Engineer: How does a nanobody grip a surface where hydrophobic side chains lie among lysines and acidic residues? It has to cover the greasy parts without stranding the charges. Our target is the arsenical resistance operon repressor ArsD from a Bacteroidota bacterium.

Target sequence: MKLELFEPSLCCDSGVCGPEPDKVLIDLQNTIQLLKKAGVETKRYAINQAPLVFVQNVVVRDFIKANGPGKLPLAVLDNKIIKTGDYPTVDELKALIPELNE

Starting nanobody: DVQLQASGGGSVQAGGSLRLSCVASQNISDFKSMGWYRQVPGSQRERVALIWKEVILYAGSVEGRFTISRDNAKNSIYLQMNNLKPEDSAVYYCRAVGSGSYWGQGTQVTVSS

Modelled complex:
């Protein structure tokens, strides 16, 4: 089981930068640690840091072609887009990966 | 209390089809997600298919062969299993996620080569 996040341009690898980092990206780091503890492989790709993966992934490429890059981030679970335009919440991930409820 | 009753298992030759049913004791629209899992003896249960809102997820080994569906009027989800293979042999369980995680009784599927 693999969660992939295709993200807009970020200031650094995590997007948590400087003295006033984005709360959403801080919460995302915590969410990713929960997923890793549960054995869910997680990957993050920012479009400014890893643009090639955006064209190599057929599902992501086709989505961006149809909708434009302004709909990032994309959350992809096992090659299926589960959310666009925002990051998945812990509650949404628990519904999709019921093992997290344990 | 939530009860889930899975049925529709049986024995079939490779290449055959089966349809599993899972009936819930309450409105299935009240669950966050529902799905099918399977287990062979000595292994952990593995996810086969799951419905969350409009999103449907399949295990890679069954995609294109299995179809999950739901019927809110019958408080049921289904798993249509086509082109069955011996490696699909397992006990199949339905699962619902709501305030907690709920499991049905298993139904045995056996695919002969």
């Amino acid at each position: 089981m693999k969660l992939e996040l295709f993200e807009p341009s970020l200031c650094c690898d995590s997007g948590v930068c400087g003295p006033e980092p984005d709360k959403v990206l801080i919460d995302l780091q915590n969410t990713i640690q929960l997923l890793k503890k549960a054995g869910v492989e997680t990957k993050r790709y920012a479009i400014n840091q890893a643009p090639l993966v955006f064209v190599q992934n057929v599902v992501v490429r086709d989505f961006i072609k149809a909708n434009g890059p302004g709909k990032l981030p994309l959350a992809v679970l096992d090659n299926k887009i589960i959310k666009t335009g925002d990051y998945p919440t812990v509650d949404e991930l628990k519904a999709l990966i019921p093992e997290l409820n344990e | 209390d939530v009860q889930l009753q899975a049925s529709g298992g049986g024995s079939v030759q490779a290449g055959g089809s089966l349809r599993l049913s899972c009936v819930a004791s309450q409105n299935i629209s009240d669950f966050k997600s529902m799905g099918w899992y399977r287990q062979v003896p000595g292994s952990q249960r593995e996810r086969v298919a799951l419905i969350w809102k409009e999103v449907i997820l399949y295990a890679g080994s069954v995609e294109g062969r299995f179809t999950i569906s739901r019927d809110n009027a019958k408080n049921s989800i289904y798993l249509q299993m086509n082109n069955l293979k011996p490696e699909d042999s397992a006990v199949y369980y339905c699962r619902a996620v709501g305030s907690g995680s709920y499991w049905g009784q298993g139904t045995q599927v056996t695919v002969s080569s």

Analyst: Every structure here, and every gain or loss, is a computational estimate, not a measurement. Numbering runs sequentially along each chain, without an antibody scheme. The binder sits against the target's C-terminal helical region and neighboring strands.

Engineer: The first trial is p.Ser33Asp + p.Leu50Glu + p.Val55Ile + p.Leu57Gln. What do the original residues touch?

Analyst: Ser33, in CDR1, hydrogen-bonds to the backbone of target Ala95. In CDR2, Leu50 meets target Leu96 and Pro98, Val55 meets target Ile82, and Leu57 meets target Lys80. Predicted affinity decreases sharply, and no reliable binding mode emerges. Placing acids against nonpolar groups may be costly.

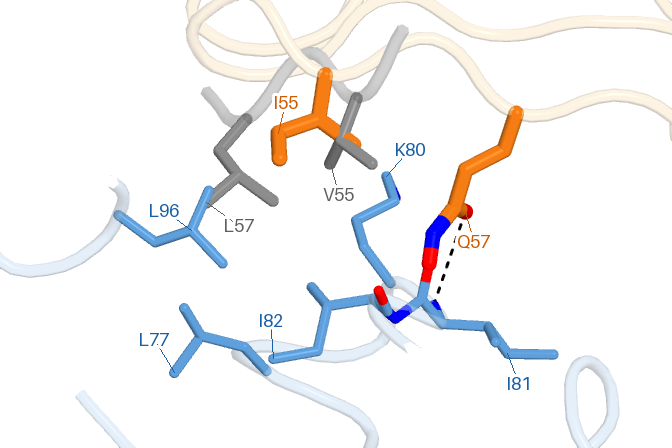
Binder p.Val55Ile + p.Leu57Gln near target Lys80 and Ile82, with old side chains gray, new ones orange and target residues blue. Each close-up shows one of several predicted models, with close polar atoms joined by dashes; the text counts only contacts that most of the models share.

Engineer: What about p.Ser33Ile + p.Trp52Tyr + p.Leu57Trp + p.Arg95Phe?

Analyst: Besides positions 33 and 57, this alters Trp52, which covers target Ile82, Glu92, Ala95 and Leu96, and CDR3's Arg95, which touches target Pro98 and forms salt bridges with Glu99 and Glu102. The set is predicted to weaken binding greatly. The complex is too uncertain to single out a cause.

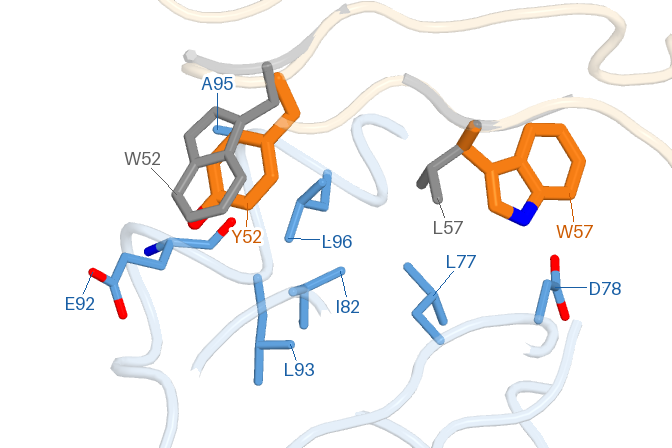
Binder p.Trp52Tyr + p.Leu57Trp, overlaid on the earlier pose near target Ile82 and Leu96.

Engineer: And p.Trp52Phe + p.Leu57Phe?

Analyst: Trp52 lies between the target's strand and helix, while Leu57 reaches only target Lys80. Predicted affinity increases, making this the best design so far. Phe52 retains target Glu92, Ala95 and Leu96, and Phe57 spreads across target Leu77, Lys80, Ile82 and Leu96. Binder contacts around target Pro98 also shift. The rings probably cover the hydrophobic patch more fully together, though their contributions cannot be separated.

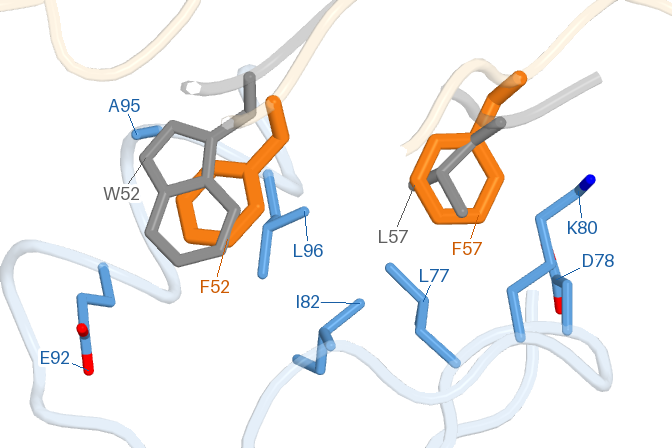
Binder p.Trp52Phe + p.Leu57Phe beside target Leu77, Ile82 and Leu96.

Engineer: With those carried forward, what does p.Phe57Tyr + p.Arg95Met do?

Analyst: Phe57 occupies that patch, and Arg95 now just rests against target Pro98. The pair is predicted to weaken binding severely, leaving no trustworthy pose. Burying a hydroxyl could be unfavorable, but the methionine may matter too.

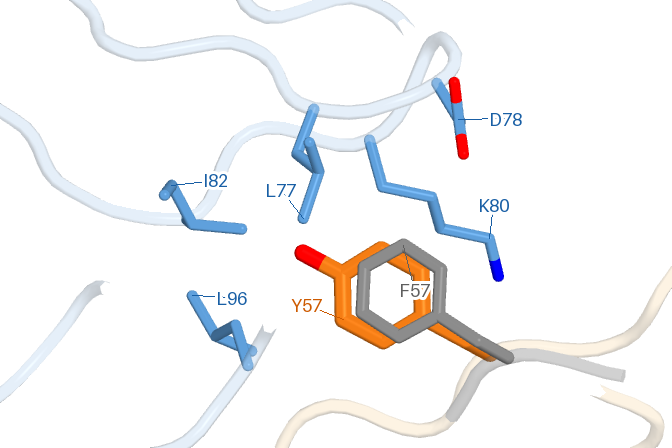
Binder p.Phe57Tyr near target Leu77, Lys80 and Ile82.

Engineer: How does p.Ser101Leu fare?

Analyst: Ser101, in CDR3, has no consistent contact with the target. Predicted affinity decreases. The leucine does reach target Asn101, so an added contact need not help, and the contacts don't explain the loss.

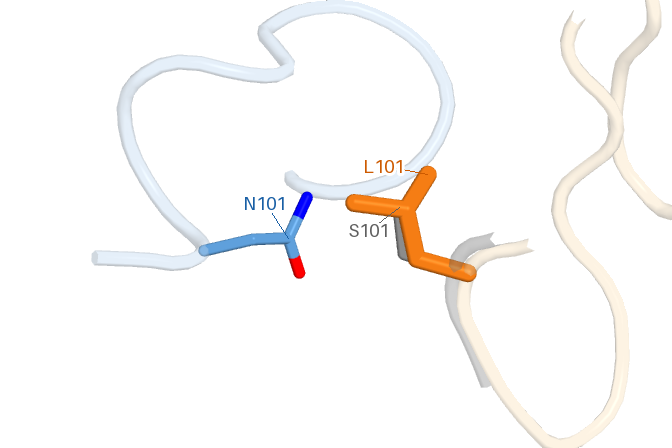
Binder p.Ser101Leu beside target Asn101.

Engineer: Next is p.Phe57Ile.

Analyst: The ring being replaced spans target Leu77, Lys80, Ile82 and Leu96. This mutation is predicted to weaken binding greatly, and the binder cannot be placed reliably. Hydrophobicity alone seems insufficient: a short side chain branching near the backbone probably cannot cover what a flat ring does.

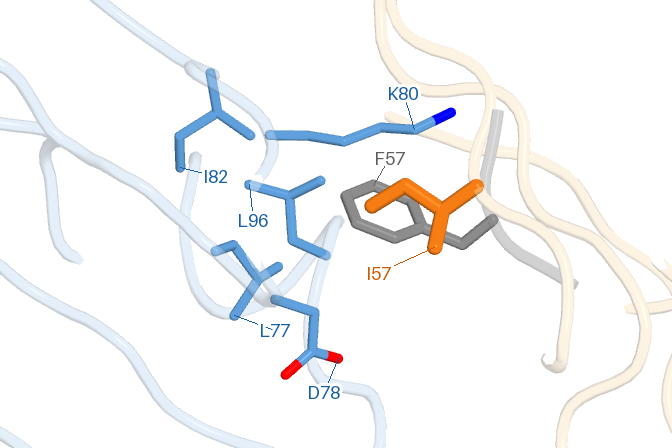
Binder p.Phe57Ile near target Leu77, Ile82 and Leu96.

Engineer: What happens with p.Lys32Phe + p.Lys53Val + p.Phe57Asp + p.Arg95Met?

Analyst: Lys32, in CDR1, touches target Asp91 and Ala95, and Lys53, in CDR2, forms a salt bridge with target Glu92. Phe57 and Arg95 sit as before. Predicted affinity decreases steeply, without a dependable pose. Removing the salt bridge and putting a carboxylate on the hydrophobic patch are both plausible causes.

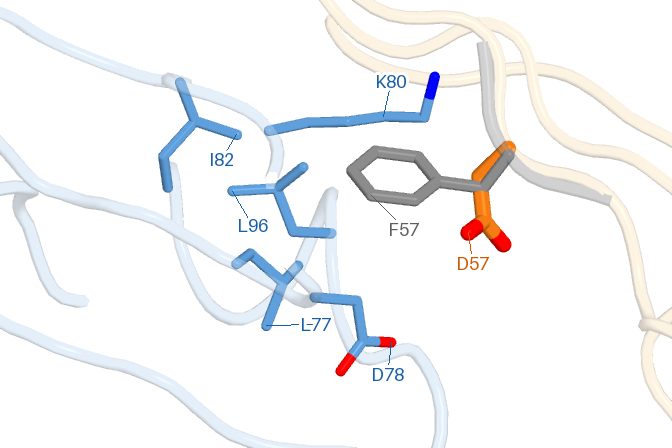
Binder p.Phe57Asp, overlaid on the earlier pose near target Leu77, Lys80 and Leu96.

Engineer: Consider p.Lys32Leu + p.Val97Trp + p.Gly100Arg + p.Ser101Leu.

Analyst: Lys32 lies against the target helix, and CDR3's Val97 touches target Ala95. Gly100 and Ser101 make no lasting contact. The combination is predicted to strengthen binding and becomes the best design so far.

Leu32 adds target Glu92 to its contacts, Trp97 stretches over target Lys94, Ala95 and Asn101, and Leu101 also meets target Asn101. Arg100 stays unengaged. Arg95 leaves target Pro98 and hydrogen-bonds to the backbone of target Lys94 and Ala95. Broader coverage of the helix may explain the gain, since even charged residues offer carbon chains to pack against. No mutation earns individual credit, and Leu101 alone was unfavorable.

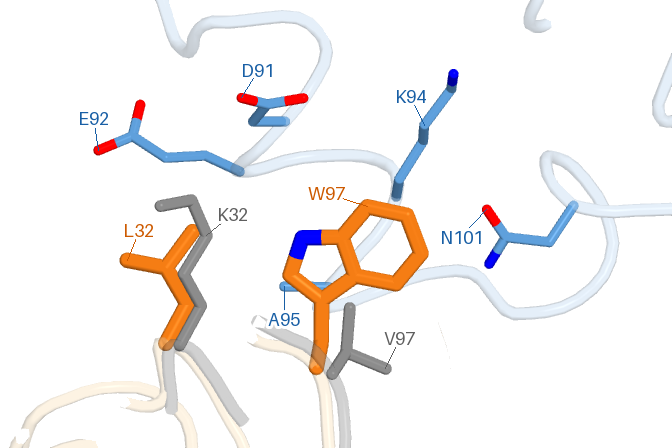
Binder p.Val97Trp + p.Lys32Leu near target Asp91, Lys94 and Ala95.

Engineer: From that design, what about p.Leu32Val + p.Leu50Gln?

Analyst: Leu32 contacts target Asp91, Glu92 and Ala95, and Leu50 contacts target Leu96. Predicted affinity decreases greatly. Val32 keeps only target Ala95, whose backbone gains a hydrogen bond from Gln50 but loses the one from Ser33. Binder Arg47 trades its bond to the target Leu96 backbone for a salt bridge with Asp78, and binder Ile56 gains a backbone hydrogen bond to target Lys80. The new polar links apparently cannot repay what is lost.

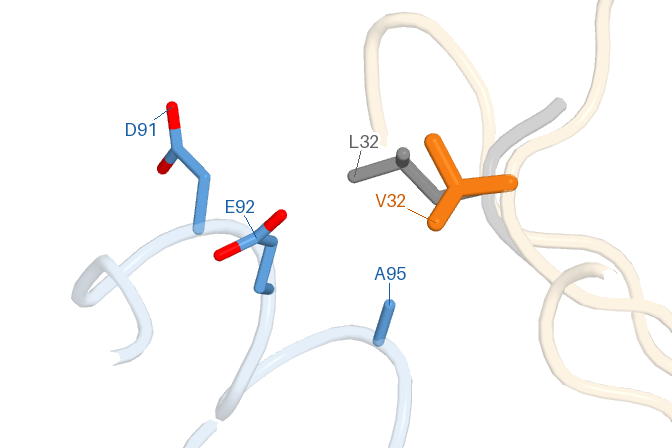
Binder p.Leu32Val near target Asp91, Glu92 and Ala95.

Engineer: And p.Leu32Gly + p.Trp97Gln?

Analyst: Both original side chains lie along the helix, around target Ala95. These mutations are predicted to weaken binding substantially. Gly32 only grazes target Ala95. Gln97 still meets target Lys94 and Ala95 and hydrogen-bonds to Asn101, but binder Arg95 loses its bonds to the target backbone. The smaller residues probably bury too little surface.

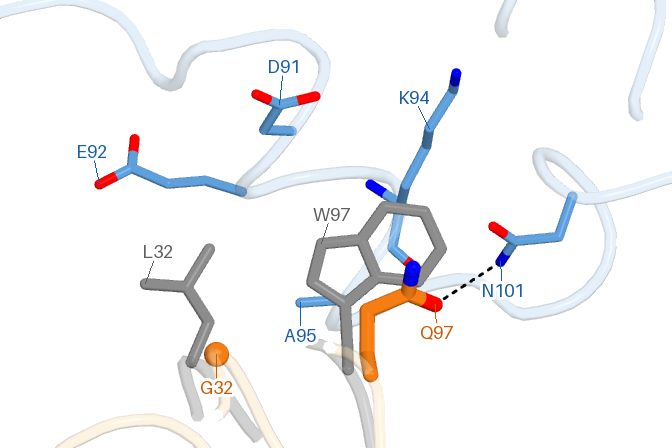
Binder p.Trp97Gln + p.Leu32Gly near target Lys94, Ala95 and Asn101.

Engineer: The next trial is p.Ser33Tyr + p.Leu50Val + p.Phe52Ile + p.Trp97Ser.

Analyst: Ser33 and Trp97 both touch target Ala95, Leu50 touches target Leu96, and Phe52 reaches both, plus target Ile82 and Glu92. Predicted affinity decreases drastically, and no convincing complex forms. Enlarging the serine while shrinking the others may spoil the shape match.

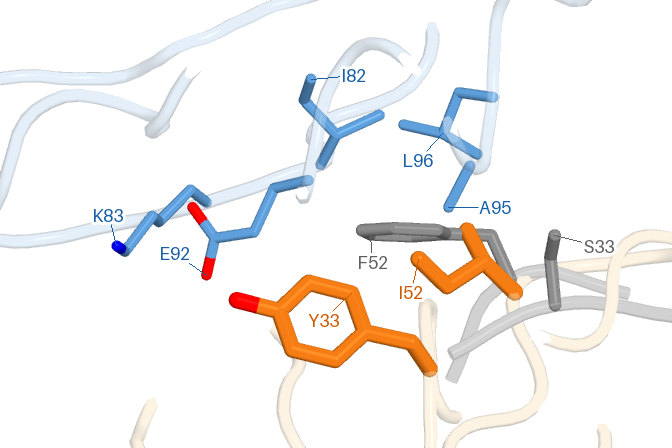
Binder p.Phe52Ile + p.Ser33Tyr near target Ile82, Ala95 and Leu96.

Engineer: What comes of p.Leu32Arg + p.Phe52Tyr + p.Phe57Leu + p.Leu101Ser?

Analyst: Leu32 lines the target helix, the phenylalanines share target Ile82 and Leu96, and Leu101 touches target Asn101. The set is predicted to weaken binding considerably. Arg32 hydrogen-bonds to the backbone of target Asp91, but Tyr52 misses target Ile82, Leu57 keeps only target Lys80 and Leu96, and Ser101 disengages. Binder Val55 shifts from target Lys80 to Ile82, and Arg95 loses its hydrogen bonds. Thinner packing is a likely cause.

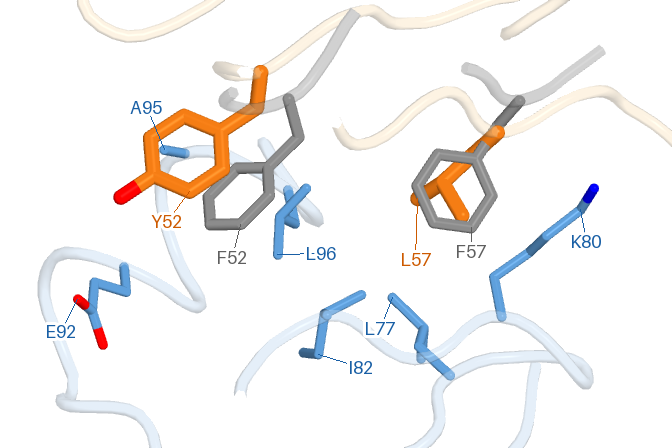
Binder p.Phe52Tyr + p.Phe57Leu near target Leu77, Ile82 and Leu96.

Engineer: How about p.Phe52Lys + p.Val55Asp + p.Trp97His + p.Leu101Asn?

Analyst: Phe52 bridges strand and helix, Val55 leans on target Lys80, and Trp97 and Leu101 flank target Asn101. Predicted affinity decreases sharply, with the placement unresolved. Lys52 and Asp55 might seem suited to target Glu92 and Lys80, but pulling charges out of water may cost more than pairing them returns.

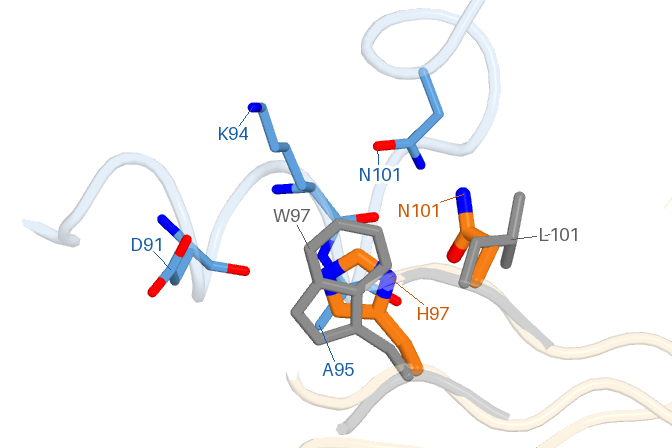
Binder p.Trp97His + p.Leu101Asn, overlaid on the earlier pose near target Lys94 and Asn101.

Engineer: What does p.Leu32Arg + p.Ser33Thr do?

Analyst: Both CDR1 residues contact target Ala95, with Ser33 bonding to its backbone. The pair is predicted to weaken binding greatly, and no pose is credible. Threonine keeps a hydroxyl, but its methyl may crowd the helix, or the arginine may be responsible.

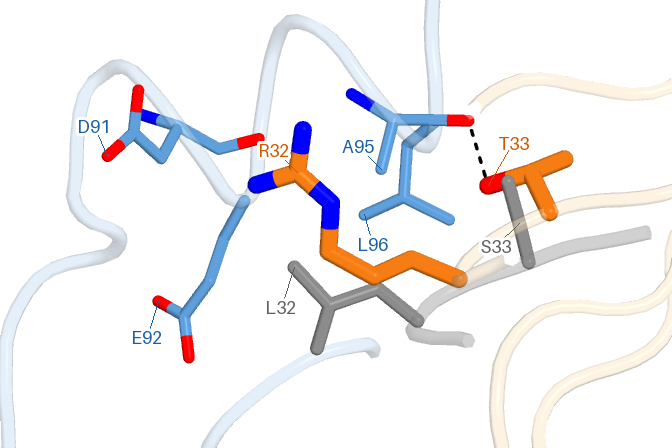
Binder p.Leu32Arg + p.Ser33Thr near target Asp91, Glu92 and Ala95.

Engineer: And p.Ser33Trp by itself?

Analyst: The serine sits directly against target Ala95, making that hydrogen bond. Predicted affinity decreases steeply, and the binder finds no reliable position. There is probably too little room for an indole, which also lacks the hydroxyl.

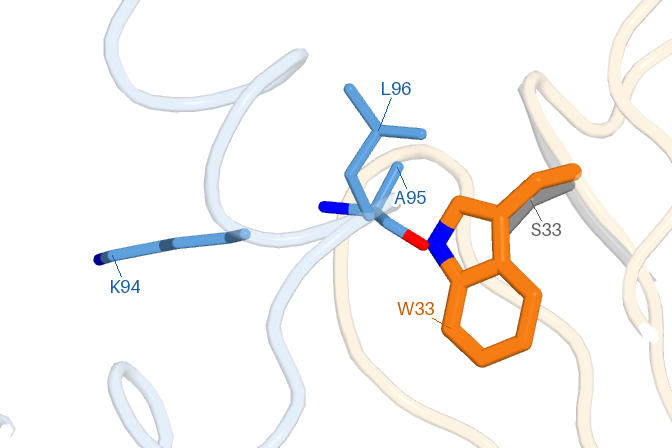
Binder p.Ser33Trp, overlaid on the earlier pose near target Lys94, Ala95 and Leu96.

Engineer: Next comes p.Phe52Tyr + p.Phe57Ser.

Analyst: These rings jointly cover target Leu77, Ile82 and Leu96. The mutations are predicted to weaken binding severely, leaving the arrangement uncertain. Serine would presumably uncover much of the patch, while the tyrosine's own effect remains unknown.

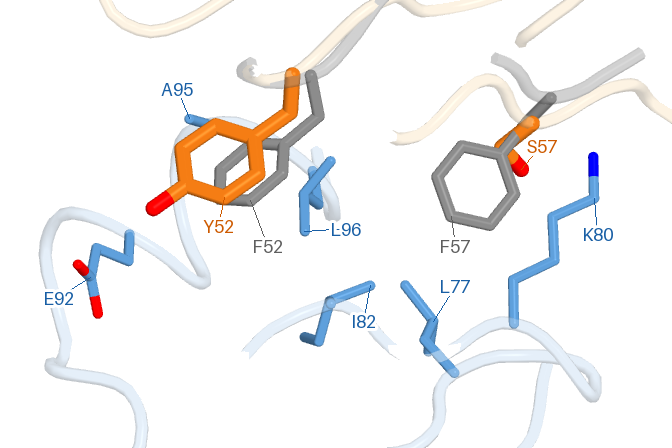
Binder p.Phe52Tyr + p.Phe57Ser near target Leu77, Ile82 and Leu96.

Engineer: What about p.Leu32Arg + p.Ser33Val + p.Arg95Phe + p.Trp97Ser?

Analyst: All of these positions contact target Ala95, with Ser33 and Arg95 bonding to its backbone. Predicted affinity decreases greatly, and no dependable complex appears. Losing hydrogen bonds and packing together may be too much, but blame cannot be divided.

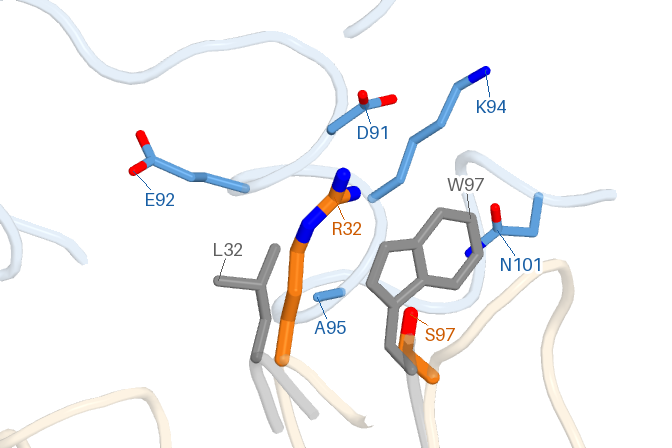
Binder p.Leu32Arg + p.Trp97Ser near target Asp91, Lys94 and Ala95.

Engineer: And p.Arg95Phe alone?

Analyst: Arg95 hydrogen-bonds to the backbone of target Lys94 and Ala95. The mutation is predicted to strengthen binding and is kept. Phe95 settles against target Pro98, which binder Leu50 also regains. Binder Tyr37 packs against and hydrogen-bonds to target Glu99, while Trp97 loses its packing against target Asn101. An aromatic ring on proline plausibly outweighs the lost bonds. The earlier combinations containing Phe95 evidently said little about its effect here.

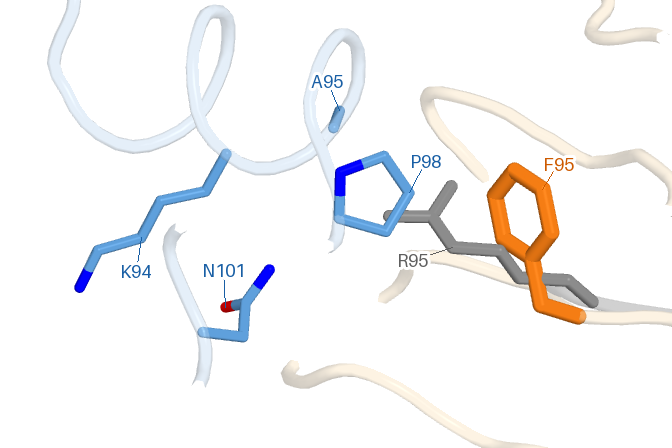
Binder p.Arg95Phe near target Lys94, Ala95 and Pro98.

Engineer: Which design is best overall?

Analyst: That one, carrying p.Lys32Leu + p.Trp52Phe + p.Leu57Phe + p.Arg95Phe + p.Val97Trp + p.Gly100Arg + p.Ser101Leu. Its predicted affinity is far above the starting design's, although confidence in the interface is only moderate.

Final nanobody: DVQLQASGGGSVQAGGSLRLSCVASQNISDFLSMGWYRQVPGSQRERVALIFKEVIFYAGSVEGRFTISRDNAKNSIYLQMNNLKPEDSAVYYCFAWGSRLYWGQGTQVTVSS

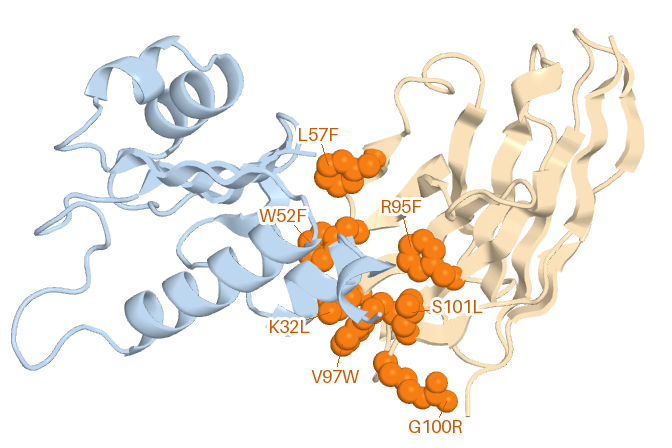
The final complex, with the target pale blue, the binder pale orange and side chains that differ from the start as orange spheres.

Engineer: So what does this target want from a binder?

Analyst: The predictions favor broad nonpolar coverage. Binder Phe52 and Phe57 cover the patch formed by target Leu77, Ile82 and Leu96, supported by Leu50. Binder Phe95 suits target Pro98, while Leu32 and Trp97 lie along the helix around target Ala95. The evidence is most direct at binder positions 57 and 95, which favor phenylalanine, and 33, where the small, hydrogen-bonding serine outperforms tryptophan.

The favored design also keeps polar links from binder Lys53 to target Glu92, Tyr37 to target Glu99, Arg47 to the target Leu96 backbone, and Ile56 to target Lys80. Arg100 and Leu101 have no demonstrated benefit of their own.

The predictions argue against bulk at binder position 33 and a short, branched side chain at 57. Less directly, since those mutations came in groups, they disfavor shrinking 32 or 97 and introducing polar or charged residues at 50, 52 or 57.